The binder covers a surface of human retinoschisin, on its F5/8 type C domain, that is built mostly from loops and a short helical stretch. Aromatic side chains lie there alongside aliphatic, acidic and basic ones.

Target sequence: CPYHKPLGFESGEVTPDQITCSNPEQYVGWYSSWTANKARLNSQGFGCAWLSKFQDSSQWLQIDLKEIKVISGILTQGRCDIDEWMTKYSVQYRTDERLNWIYYKDQTGNNRVFYGNSDRTSTVQNLLRPPIISRFIRLIPLGWHVRIAIRMELLEC

The starting design is a helical minibinder of 90 residues: MLSKEDLLDMAKFMLKGFEFDEKTVWKVLDDFDKNKEEFSEEDAKMIMDHVLDIMLTEQLKGKYPVEEIDKIIKKIGKEAFDEYMKKRNQ

Binder helix 2 rests on target G45 and F46. Helix 3 runs from the target's aromatic W30, Y31, W34 and F46 past R79 and R147 to I82, while helix 4 reaches target W30, Q55 and V146, among others.

All structures and binding effects described here are computed predictions, not measurements. Every substitution is in the binder, and each mutant is made from and compared with the reference, the best design so far.

## Mutant 1: T57→E and K74→Y

With T57→E in helix 3 and K74→Y in helix 4, predicted affinity falls sharply. In the reference, T57 lies against target I82, and K74 touches target G29 and W30 while hydrogen bonding to the backbone of Y27 and G29. The mutant cannot be placed reliably on the target, and neither substitution can be blamed alone.

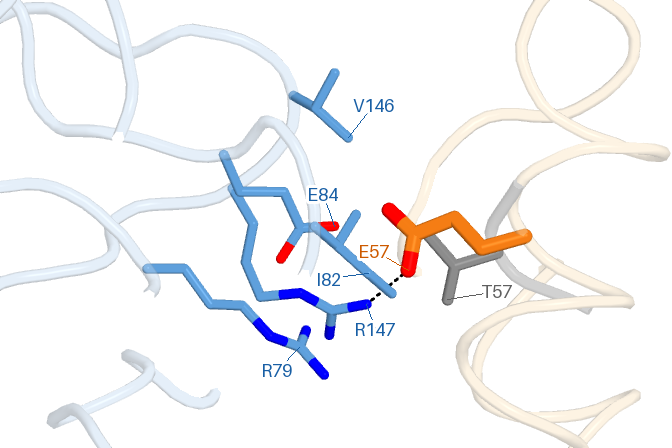
T57→E near target I82 and R147, with the old side chain gray, the new one orange and target residues blue. Throughout, dashed lines are the polar contacts of just the one model drawn; the text counts only contacts that most of the models share.

## Mutant 2: M46→V

M46→V, in helix 3, weakens the modelled interaction. Valine still meets target Y31 and F46, as methionine does, but binder H50 loses its hydrogen bond to the target G47 backbone, and binder I54 leaves target I82. Although contacts form elsewhere, the shorter, branched side chain may seat the helix less well.

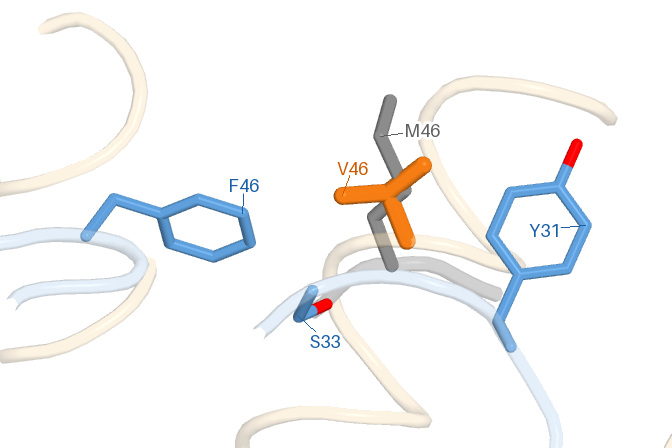
M46→V beside target Y31, S33 and F46.

## Mutant 3: K45→W

The helix 3 substitution K45→W brings a large predicted loss. Lysine lies along target W30 and Y31, whereas tryptophan yields no dependable model of the complex. A rigid indole may be too bulky for a space that accepts a flexible chain.

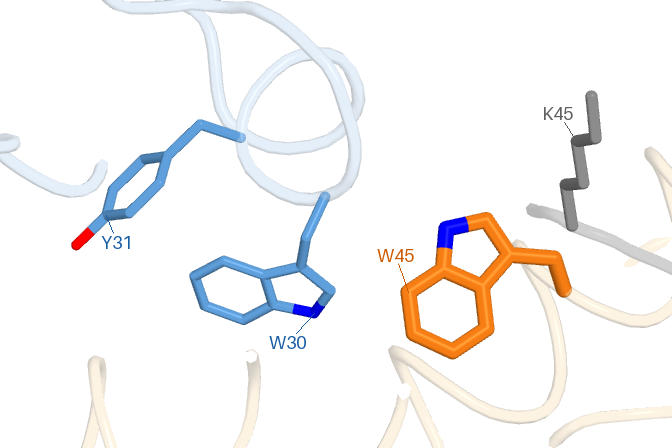
K45→W with target W30 and Y31.

## Mutant 4: D53→G and G77→W

Combining D53→G in helix 3 with G77→W in helix 4 leaves predicted affinity about level. Glycine gives up the aspartate's packing against target W34 and its salt bridges to R79 and R147. Binder G77 only grazes target W30, and its replacement finds no lasting partner. The binder shifts, and its H50 gains a hydrogen bond to target D81, perhaps offsetting the losses. Neither substitution is kept.

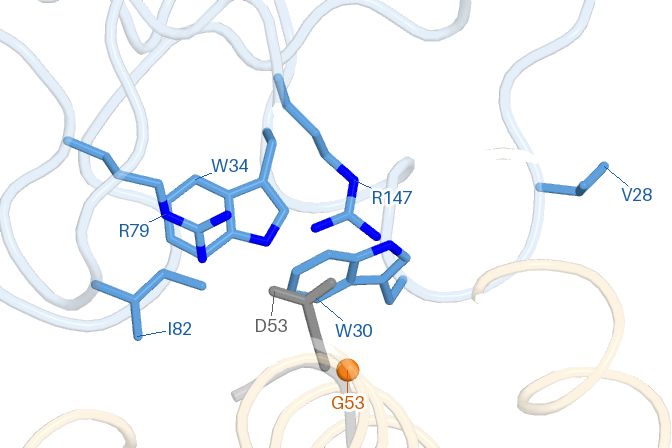
D53→G among target W30, W34, R79 and R147.

## Mutant 5: H50→Y

The predicted effect of H50→Y, in helix 3, is neutral. Tyrosine retains the histidine's contacts with target W34, F46 and G47, and adds hydrogen bonds to target K38 and the F46 backbone. Binder I54 and K74, however, lose their packing on target I82 and W30, so the changes may cancel. The starting design remains the reference.

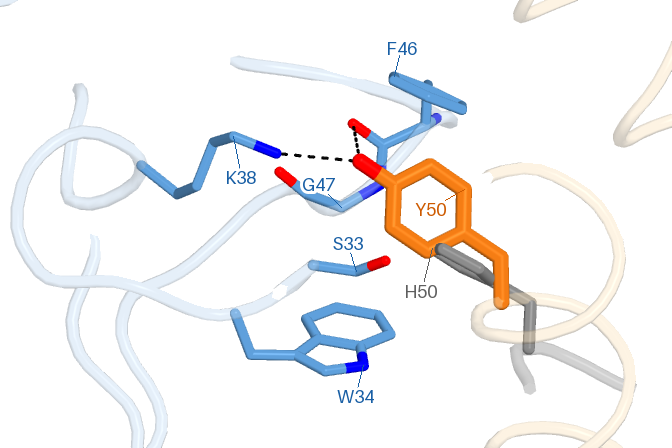
H50→Y with target W34, K38, F46 and G47.

## Mutant 6: E58→F

E58→F, in helix 3, strengthens the modelled interaction, and this mutant becomes the reference. Glutamate touches target I82, yet phenylalanine has no persistent contact in this model, so direct packing does not explain the result. The binder shifts: its E42 and K45 leave target Y31, while its D31, H50 and D53 gain contacts with target F46, S33 and W30, respectively. Removing a negative charge near target D83 may contribute.

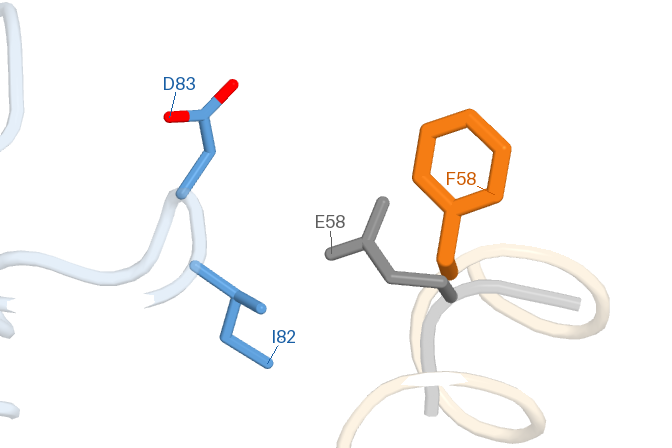
E58→F near target I82 and D83.

## Mutant 7: K74→E and Y84→F

Together, K74→E and Y84→F in helix 4 give a predicted gain, and both are carried forward. Neither position holds a steady contact with the target before or after, so the contacts offer no explanation, and the credit cannot be divided between them.

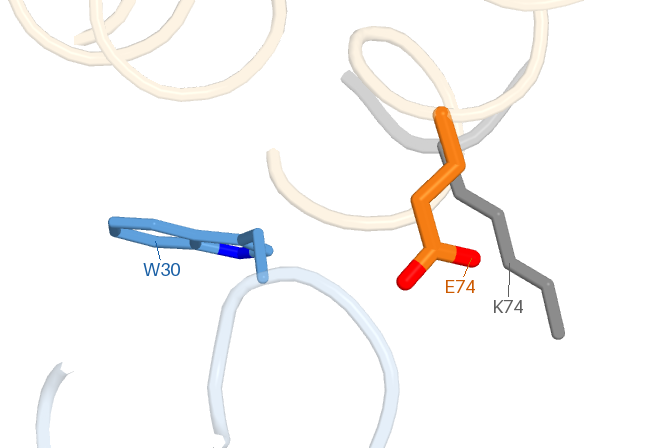
K74→E shown with target W30.

## Mutant 8: F58→E

Restoring glutamate with F58→E has a strongly negative predicted effect. In the current reference, F58 has settled against target I82, D83 and V146, while glutamate reaches only I82. Binder D53 also leaves target W30, and binder E42 regains its hydrogen bond to target Y31. A carboxylate probably suits this patch poorly, being costly to strip of water and repelled by the target's nearby acids.

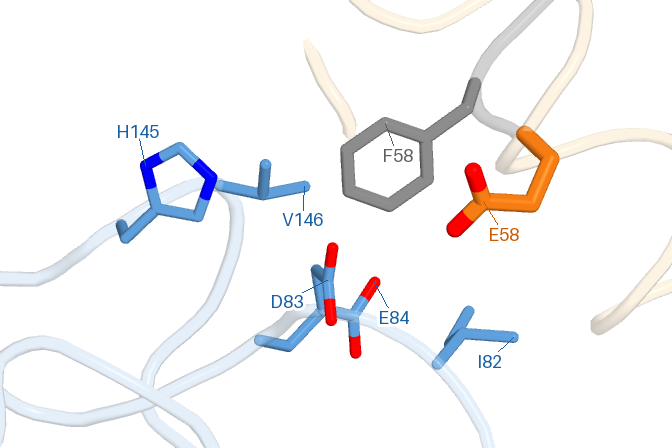
F58→E beside target I82, D83 and V146.

## Mutant 9: M46→E

The modelled interaction becomes much weaker with M46→E. Methionine here contacts target W30 and F46; glutamate instead meets Y31 and F46 as the binder moves, and binder D53 loses target W30. In this reference, a charge between the aromatic rings may be hard to accommodate.

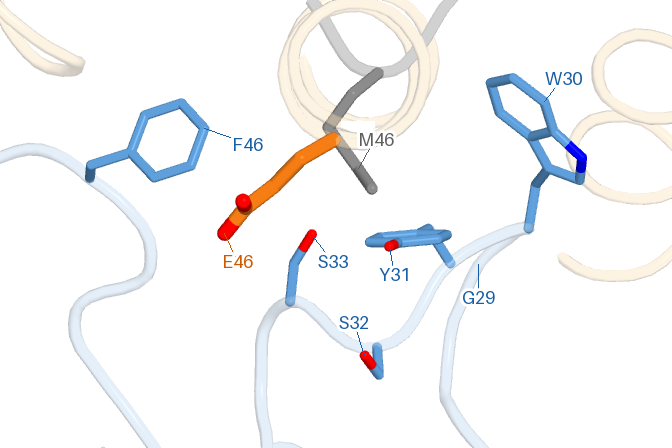
M46→E among target W30, Y31 and F46.

## Mutant 10: D31→L

D31→L, in helix 2, makes predicted affinity fall steeply. Aspartate fits against target G45 and F46, but leucine merely brushes F46, and the binder shifts. Added hydrophobicity next to an aromatic ring seems to count for less than a close fit to the loop.

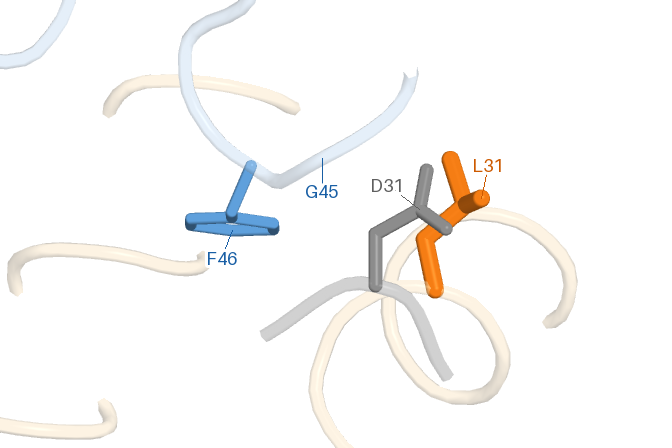
D31→L at target G45 and F46.

## Mutant 11: F58→R

A large predicted loss follows F58→R. Arginine keeps none of the phenylalanine's contacts with target I82, D83 and V146. The binder is displaced, its D31 parting from target F46 and its I54 from target I82. Since both charges fare badly at position 58, nonpolar character probably matters more than complementing the target's acids.

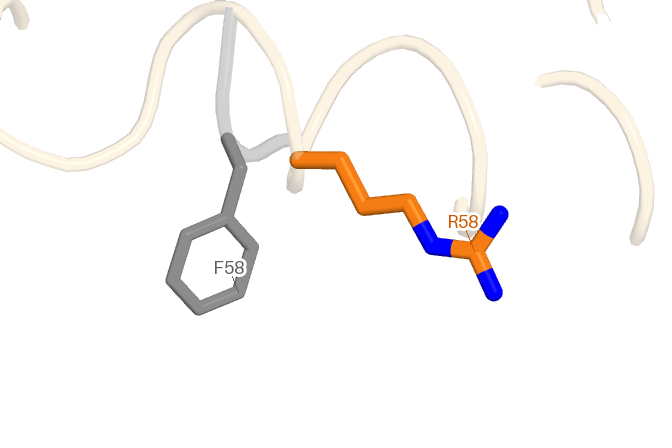
F58→R, with the old binder overlaid on the new pose and no target residue near enough to draw.

## Mutant 12: D53→Q

D53→Q hardly changes predicted affinity and is not retained. Aspartate's salt bridges to target R79 and R147 and its packing on W30 give way to a hydrogen bond with R79 and packing on target V28 and W34. As in mutant 4, the salt bridges appear dispensable. The bond from binder E42 to target Y31 returns as well, so its reappearance in mutant 8 need not itself be harmful.

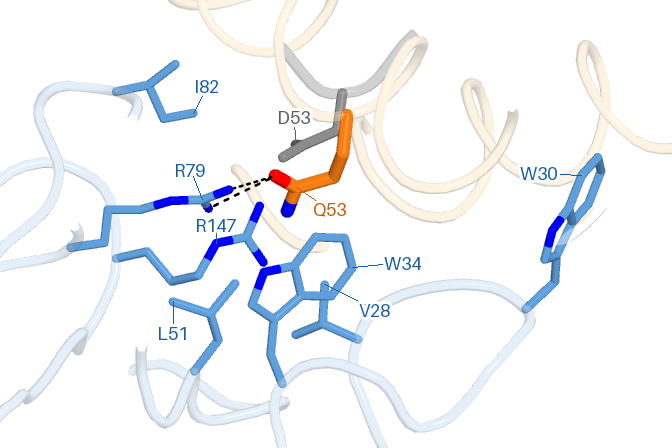
D53→Q with target V28, W30, W34, R79 and R147.

## Mutant 13: D31→F

For D31→F, the predicted effect is heavily negative. The aspartate's fit against target G45 and F46 is replaced by no trustworthy arrangement of the two proteins. Taken with leucine, this suggests that larger hydrophobic residues do not suit the position, whether through bulk or loss of the carboxylate.

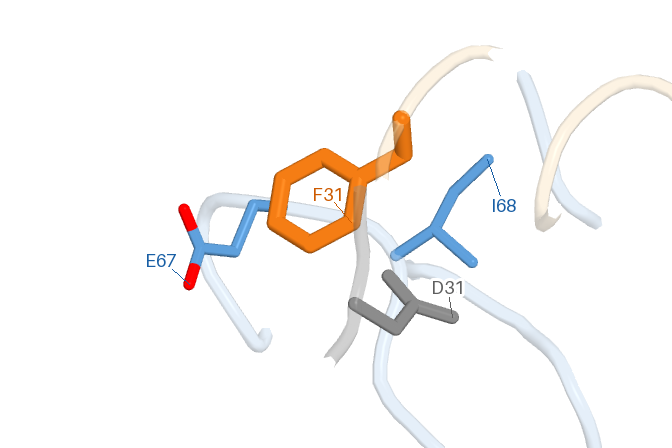
D31→F, with the old binder overlaid on the new pose and target E67 and I68 drawn.

## Mutant 14: F58→M

Predicted affinity rises with F58→M, which enters the reference. Methionine touches the same target residues as phenylalanine, I82, D83 and V146, so no new partner accounts for the difference. Its flexible, nonpolar chain may follow this surface more closely than a flat ring can.

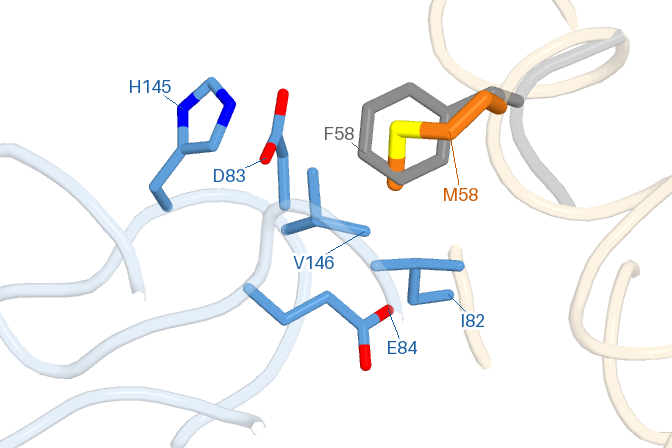
F58→M against target I82, D83 and V146.

## Mutant 15: M46→E

Made in the new reference, M46→E leaves the modelled interaction essentially unchanged and is not kept. Both side chains contact only target F46. Binder D49 gains hydrogen bonds to the backbone of target Y31 and S32, while some packing on target I82 and V146 is lost. Unlike in mutant 9, methionine has no contact with target W30 to surrender, which may be why the same substitution is now tolerated.

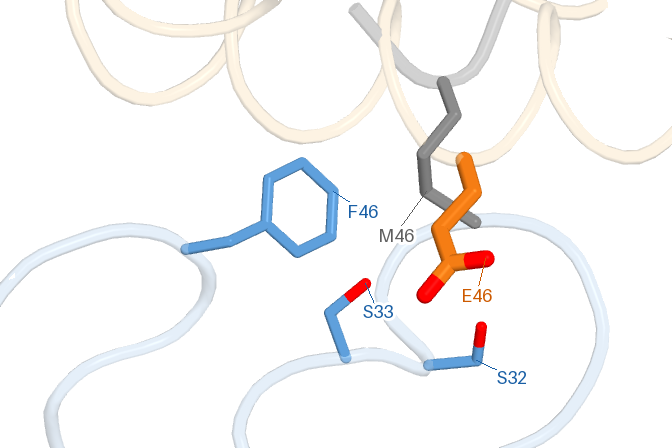
M46→E near target S32, S33 and F46.

## Mutant 16: H50→Y

Repeating H50→Y gives neither a predicted gain nor a loss, and histidine stays. Both rings lie against target W34 and F46. Tyrosine exchanges the hydrogen bond to target S33 for bonds to D81 and the G45 and G47 backbone, and binder E74 gains a salt bridge to target K53. Again, additional contacts do not translate into higher predicted affinity.

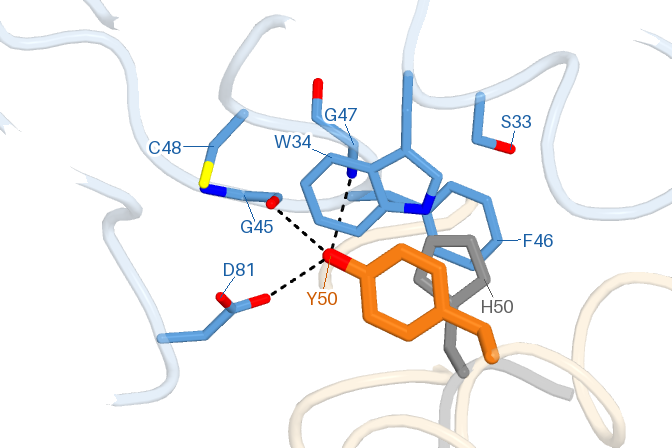
H50→Y among target S33, W34, G45, F46, G47 and D81.

## What the target asks of a binder

The best design overall is mutant 14, carrying E58→M, K74→E and Y84→F: MLSKEDLLDMAKFMLKGFEFDEKTVWKVLDDFDKNKEEFSEEDAKMIMDHVLDIMLTMQLKGKYPVEEIDKIIEKIGKEAFDEFMKKRNQ

Its interface is modelled with confidence, and its predicted affinity is far above that of the starting design.

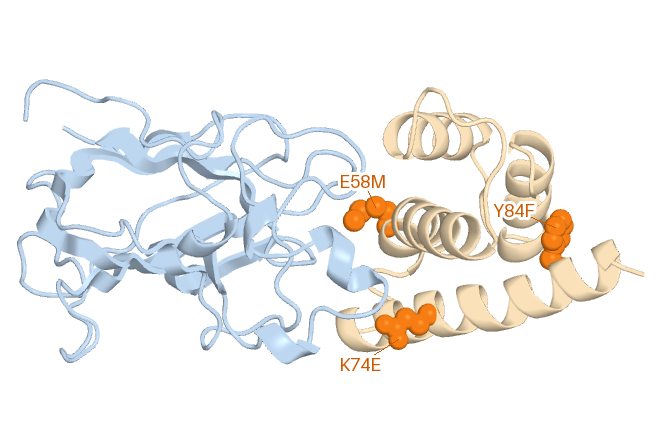
The final complex, with the target pale blue, the binder pale orange and the side chains changed by E58→M, K74→E and Y84→F as orange spheres.

The predictions favor a binder that covers both the target's aromatic residues and its aliphatic patch. Binder V28, D31, F32, M46 and H50 gather around target F46, with H50 also meeting W34, and binder D49, D53 and E74 rest on target W30. Binder I54, T57 and M58 cover target I82, and binder M58 and V66 reach target V146. Binder D53 pairs with target R79 and R147, and binder D70 with R147.

The clearest preference is for a nonpolar side chain at binder position 58, with methionine ahead of phenylalanine and both ahead of glutamate or arginine. The predictions also favor the small aspartate at 31 and, as a pair, E74 and F84. Methionine is the safest choice at 46, where tolerance of glutamate depends on the rest of the binder. Position 50 accepts histidine or tyrosine, and 53 aspartate or glutamine. The changes to avoid, as modelled, are a charge at 58, large hydrophobic residues at 31, tryptophan at 45, valine at 46, and T57→E combined with K74→Y.